Editing an antibody Fv against toxin ParE1/3/4

A phenylalanine near the start of a helix stands out on toxin ParE1/3/4 from Desulfovibrionaceae, with both chains of the starting antibody Fv gathered around its ring. Nearby, the target offers aliphatic side chains and several glutamates. Every structure here, and every gain, loss or lack of change, is a computational estimate rather than a measurement.

Target: MAKVVLSPEAIEDILSIHQYILERDGFAQAEAILQRLENKVYSLEKLSLRGKFPDELLDFGNSKIREIQEAPWRIFYYPEKDTIFVLAVLDGRRSMADLLLERLME

Starting Fv: VH: QVQLQQSGPEDVKPGASVKISCKASGYSITDSRLYWNWVKQSPGKGLEWLAHIDSSGITNYNPSLKSRATLTVDKSSSTVYLELRSLTSEDSSVYYCARAKRGIFYYVIDYWGQGTTVTVSS VL: DIVMTQTPSSLPVSLGDQASISCRSSQSLKYSPSYFRLEWYLQKPGQSPKLLIYKASNRFSGVPDRFSGSGSGTDFTLKISRVEAEDLGIYYCFQSDEAPFTFGAGTKLELK

Predicted complex (target, then binder):
Amino acid sequence: MAKVVLSPEAIEDILSIHQYILERDGFAQAEAILQRLENKVYSLEKLSLRGKFPDELLDFGNSKIREIQEAPWRIFYYPEKDTIFVLAVLDGRRSMADLLLERLME
Amino acid sequence: QVQLQQSGPEDVKPGASVKISCKASGYSITDSRLYWNWVKQSPGKGLEWLAHIDSSGITNYNPSLKSRATLTVDKSSSTVYLELRSLTSEDSSVYYCARAKRGIFYYVIDYWGQGTTVTVSS
Amino acid sequence: DIVMTQTPSSLPVSLGDQASISCRSSQSLKYSPSYFRLEWYLQKPGQSPKLLIYKASNRFSGVPDRFSGSGSGTDFTLKISRVEAEDLGIYYCFQSDEAPFTFGAGTKLELK
């Protein structure tokens, strides 16, 4: 059974999404989005190898970072032994290669 | 150190309005995902969550208030206000302001004011 | 609205007893497997409420380890392993999963 660990940066990503939705759509919608993201992140405990490798990392030889989606957001993670490390939760409309590689080095 | 100081007791007549203040000190009201909550405690009825407001002014109200309440925040004075209108004897209670801190896995009320007693009597 | 049902309403104890307070929600609280947005508060006589437990089982800073929370879904429990005089008061469970947020009716922990 894999354990999911969110990086401090991934936690901040989720809280920023919550704040954005809160300001745009109100508290109820922000809470609903938070629940959807949490459920999707948690699903990695059982289904972590089903995530694809991000297209923007193909040119960098990535064999580690995978993604799953809760549209429009992309959840980036990598498995390590019994642990799933969540690196980022980001809006899928932007290239994220530099950000992902920087967070991985940390 | 975080402190919440509420305005003093109110004795009012039915149909009146009251505006309770809650002044925050010991942190920046604009820094984090903080929510200002109001909680009512009636004799014999325990605690009732009334509403909250964040630093951006986004509010969420318990429907039990029947649109009789307005929360506002004044960033310059670090003060949050609850205005409660059209008071009846059922509004006689202690009203607490309380700070909640939001994380992705929790919404915790970590600091409470001392309470403000409102008495509605004819 | 999520209704939070606490039992018992009054819990008489002797100092040193183990105490157990139950809280049941009218619907399953949404969660990951590791946590629930359920909190426990203690209100001592003449004081404002204070946070004891969050995420159903995490003790807040400064709360003694004789307090423990457990449970999942709709059923949650607060236990006090050895009641001390400073533990007397009214305990409230609170759900922060869905607005309007709601408290249980309270459990008064009191001396026999």

Binder residues carry H: for heavy or L: for light, target residues have no prefix, and numbering runs sequentially along each chain. Each design is built from and compared with the reference, the best design so far.

The edit H:I58->V shortens a CDR-H2 side chain lying against L22 and E23. The calculation favors it, and it becomes the reference. Valine keeps only L22, which H:D54 now also reaches, so the smaller residue may let the loop settle closer.

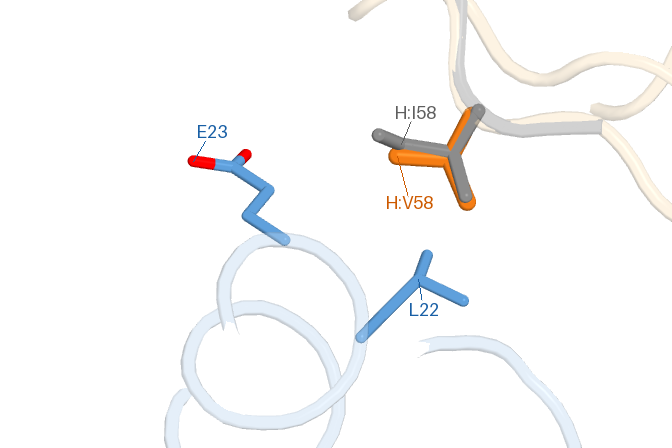
H:I58->V beside L22 and E23, with the old side chain gray, the new one orange and target residues blue. Each close-up shows one of several predicted models, with close polar atoms joined by dashes; a bond that most other predictions lack is treated as absent in the text.

L:Y31->Q and L:Y35->L replace CDR-L1 tyrosines, the first grazing E38 and the second lacking a steady partner in this reference. Predicted binding is about unchanged, and the reference stays. Glutamine brushes N39 and leucine meets Y42, without evident benefit.

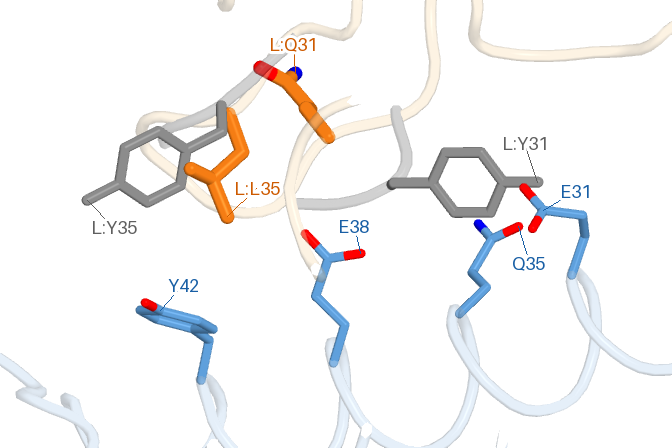
L:Y31->Q and L:Y35->L with E31, Q35, E38 and Y42.

In CDR-H3, H:I104->P alters a residue nestled against I11, I14 and L15. The edit is predicted to impair binding. Proline loses I14, and contacts gained elsewhere apparently cannot compensate. Its ring may cover this hydrophobic patch poorly or constrain the loop.

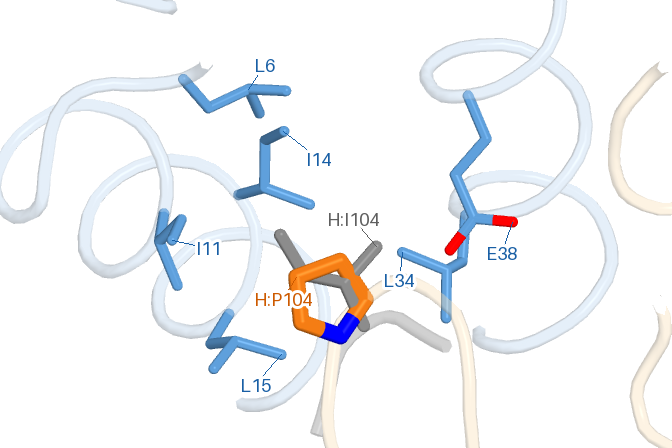
H:I104->P near I11, I14 and L15.

H:F105->S removes a ring currently resting on E38 and Y42, while L:P100->S changes a CDR-L3 residue without steady target contact. This design is expected to be a stronger binder, and both edits carry forward. H:S105 only skims E38 and L:S100 finds no partner, so the contacts do not explain the gain.

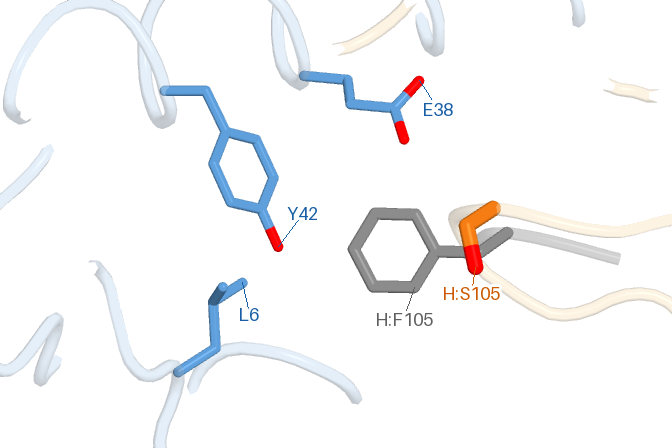
H:F105->S with L6, E38 and Y42.

H:R102->Y replaces a CDR-H3 arginine that touches H18 and forms a salt bridge with E31. It comes with L:Y31->L, at a tyrosine brushing Q35 and N39. The calculation strongly disfavors the pair. The Fv adopts another pose, where H:Y102 grazes K3 and L:L31 grazes L15. Losing the E31 anchor is a plausible cause, though neither edit is isolated.

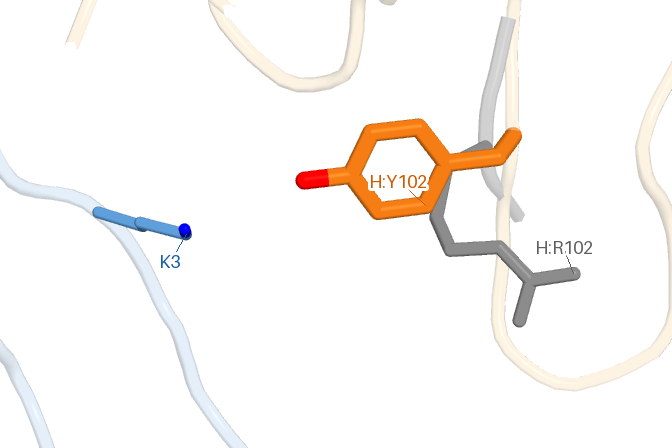
H:R102->Y near K3, with the old binder laid onto the new pose.

L:Y31->H revisits the tyrosine beside Q35 and N39, together with L:A56->V at a CDR-L2 position without steady contact. By the model, the design is about as likely to bind, and neither edit is kept. Histidine makes a backbone hydrogen bond with Q35, perhaps merely replacing one to water, and valine remains unengaged.

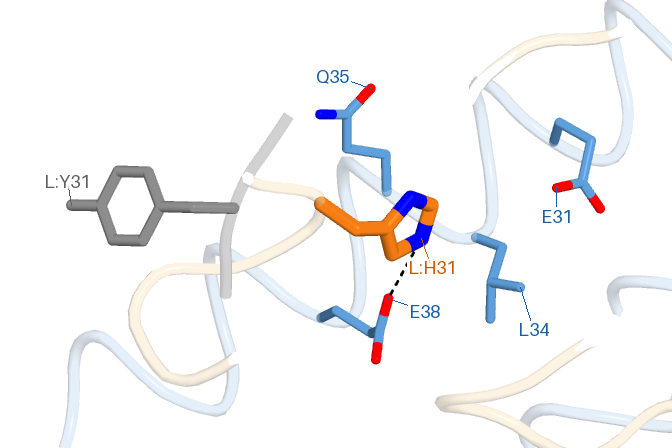
L:Y31->H with E31, L34, Q35 and E38.

H:I104->V trims the residue touching I11, I14, L15 and E38, and L:Y31->H again replaces the tyrosine near Q35 and N39. Together they are predicted to stabilize the complex, giving a new reference. Valine leaves E38 but keeps the hydrophobic patch, and histidine leans on Q35. H:R102 also gains L15, and L:S34 hydrogen-bonds to E45. The earlier neutral result with histidine hints that valine's fit matters, without isolating it.

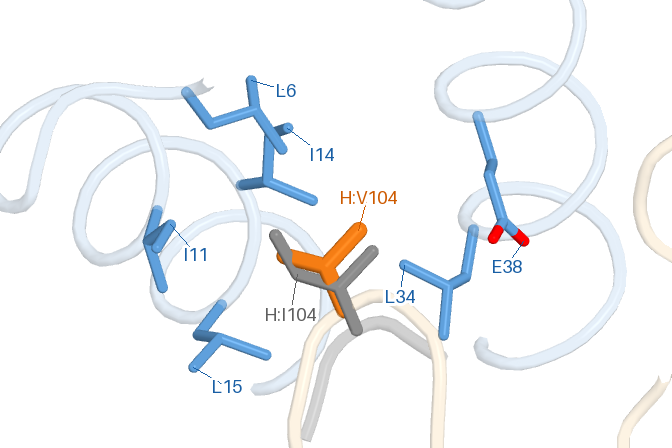
H:I104->V among I11, I14, L15 and E38.

H:R102->H changes the arginine now lying along L15 and L34 and paired with E31, while L:H31->K changes the Q35 contact. The calculation has no clear preference, so the reference stands. Histidine hydrogen-bonds to E31 and, along with H:Y107, meets F27, while lysine retains Q35. A hydrogen bond plus aromatic packing may substitute for the salt bridge.

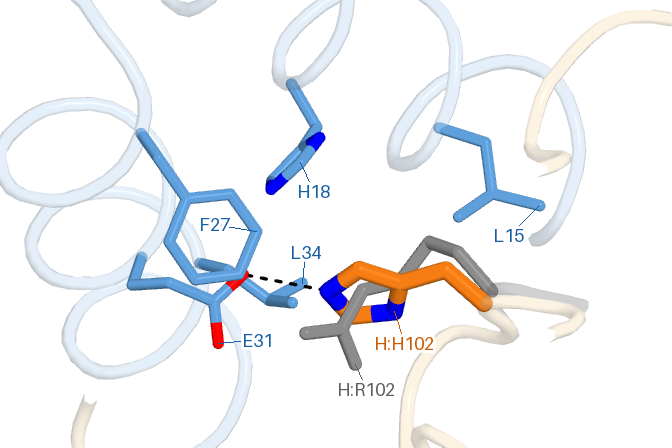
H:R102->H with L15, F27, E31 and L34.

H:R33->I replaces a CDR-H1 arginine that pairs with E12, lies against L15 and hydrogen-bonds to S16 and the L15 backbone. Alongside it, L:F101->Q replaces a CDR-L3 ring touching F27. The design is expected to be a much weaker binder. Only glancing contacts with L15 and F27 survive at these positions. Both the polar network and the ring packing are gone, and either loss could dominate.

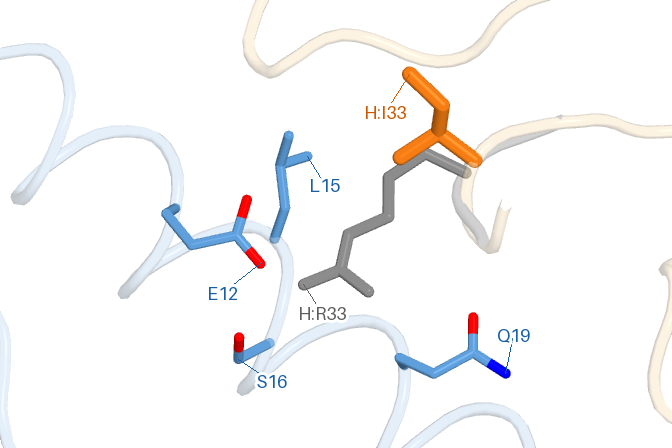
H:R33->I facing E12, L15, S16 and Q19.

H:V58->W enlarges the residue on L22, with L:H31->K at the Q35 contact. By the model, this design is far less likely to bind. Tryptophan spreads across L22, E23 and G26, but H:D54 loses Q19 and L22, and H:S56 loses E23. Lysine merely brushes N39. The bulky ring probably displaces its CDR-H2 neighbors.

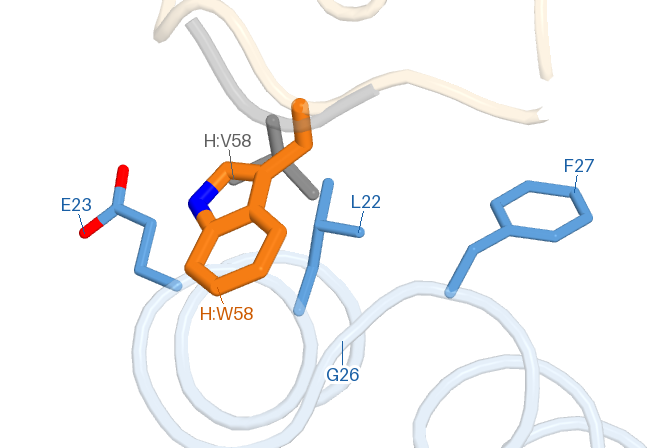
H:V58->W beside L22, E23, G26 and F27.

L:P33->Y alters a CDR-L1 proline with no lasting target contact in the reference. The predicted effect on binding is neutral, and proline stays. Tyrosine reaches Y42 and L:S32 gains a backbone hydrogen bond with N39, suggesting that extra contacts at this edge add little.

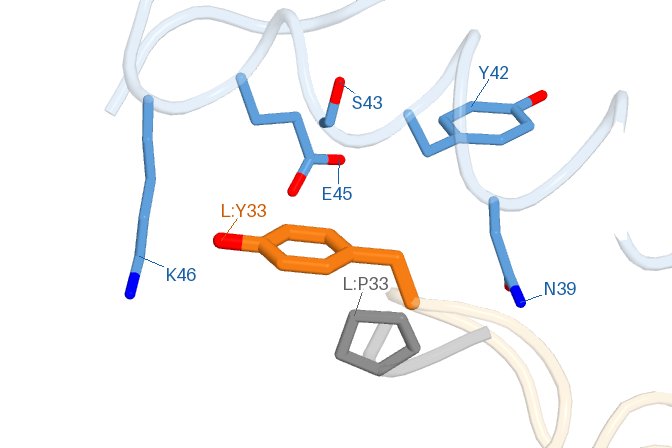
L:P33->Y near N39, Y42 and E45.

L:Y35->L replaces a tyrosine that now hydrogen-bonds to E38 and rests on Y42, while L:F101->S removes a ring from beside F27. The pair is predicted to destabilize the complex. Leucine holds Y42 but cannot make the hydrogen bond, and serine loses F27. Either loss could account for the decline.

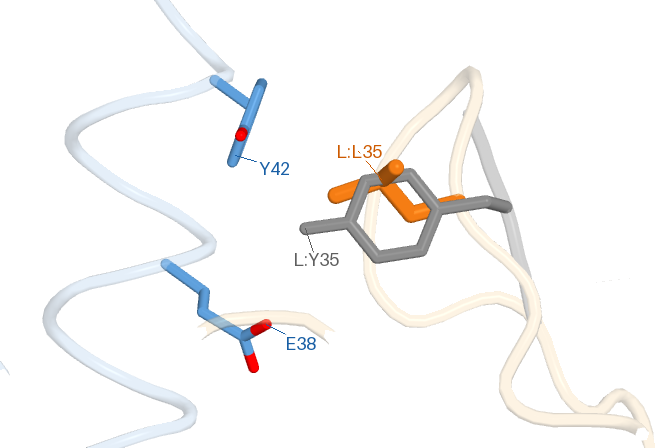
L:Y35->L with E38 and Y42.

H:V58->I restores isoleucine at the L22 contact, and L:R37->K shortens a CDR-L1 residue bridging E31 and E38. The calculation disfavors this combination. Isoleucine regains E23, but H:D54 loses Q19 and L22, and H:R33 loses its bond to the L15 backbone. Lysine pairs only with E38, probably because spanning both carboxylates takes arginine's broad guanidinium group.

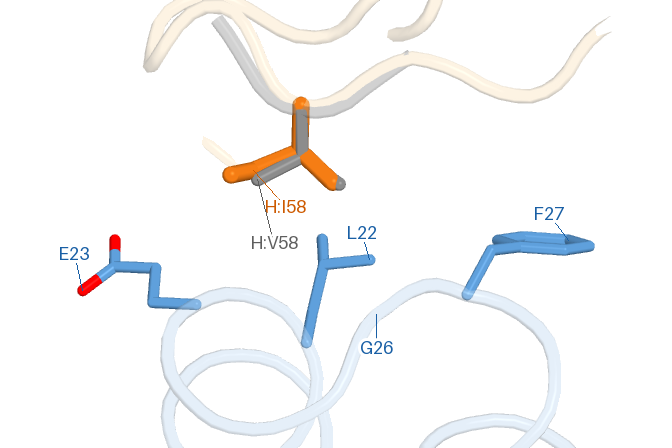
H:V58->I beside L22, E23, G26 and F27.

H:V58->F puts a ring at the L22 contact, and L:Y35->N replaces the partner of E38 and Y42. A weaker binder is expected. Phenylalanine keeps L22, and asparagine keeps E38 but not Y42. Although L:H31 gains a hydrogen bond to Q35, H:Y35 and H:D54 lose L22, and H:D54 also loses Q19. Crowding at H:58 again seems a likely contributor.

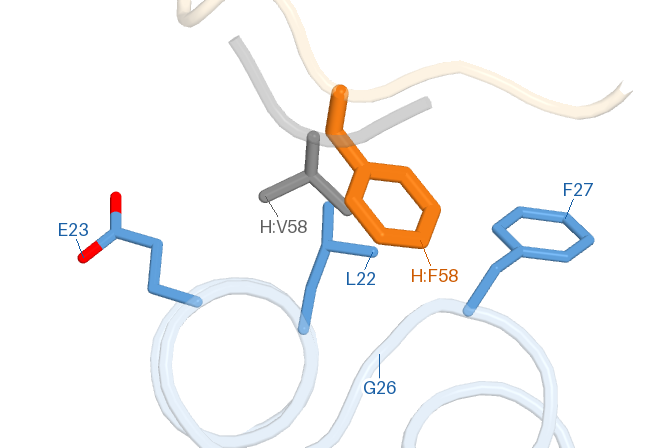
H:V58->F beside L22, E23, G26 and F27.

H:R102->T shortens the arginine engaging L15, L34 and E31, and L:H31->N replaces the histidine on Q35. The edits are predicted to impair binding severely. The model settles on no reliable arrangement, so new contacts cannot be assigned. Threonine may be too short to reach E31.

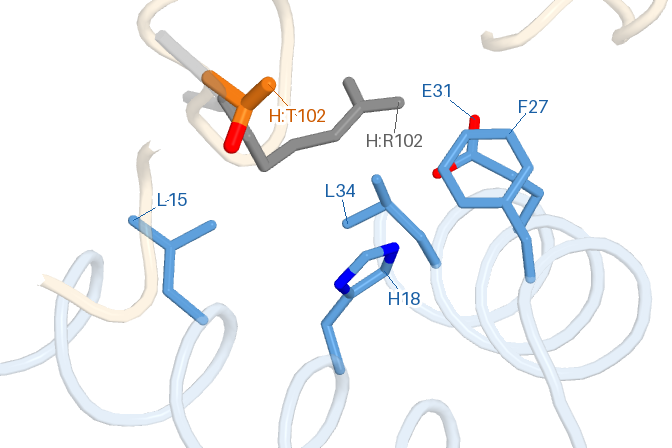
H:R102->T near L15, E31 and L34, with the variant laid onto the earlier design's pose.

The best design overall carries H:I58->V, H:I104->V, H:F105->S, L:Y31->H and L:P100->S. The calculation strongly favors it over the start, with moderate confidence in its interface.

Final Fv: VH: QVQLQQSGPEDVKPGASVKISCKASGYSITDSRLYWNWVKQSPGKGLEWLAHIDSSGVTNYNPSLKSRATLTVDKSSSTVYLELRSLTSEDSSVYYCARAKRGVSYYVIDYWGQGTTVTVSS VL: DIVMTQTPSSLPVSLGDQASISCRSSQSLKHSPSYFRLEWYLQKPGQSPKLLIYKASNRFSGVPDRFSGSGSGTDFTLKISRVEAEDLGIYYCFQSDEASFTFGAGTKLELK

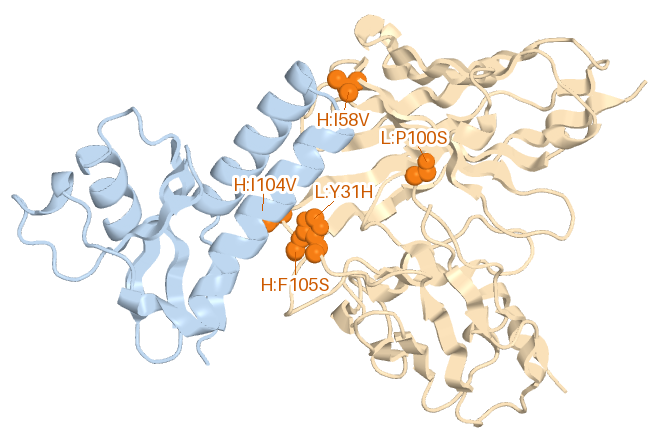
The whole final complex, with the target pale blue, the binder pale orange and side chains that differ from the start as orange spheres.

For this target, the predictions favor compact aliphatic residues on the hydrophobic patches: valine at H:58 against L22, and at H:104 against I11, I14 and L15. They favor keeping F27 among rings, including L:F101, H:Y35 and H:H52. The glutamates are best met by cationic or hydrogen-bonding partners: H:R33 for E12, L:R37 for E31 and E38, L:Y35 for E38, and arginine or perhaps histidine at H:102 for E31. L:31 and L:33 appear more tolerant.

The predictions argue against proline at H:104 and larger residues at H:58. On the less direct evidence of paired edits, they also discourage tyrosine or threonine at H:102, lysine at L:37, and removing H:R33, L:Y35 or L:F101.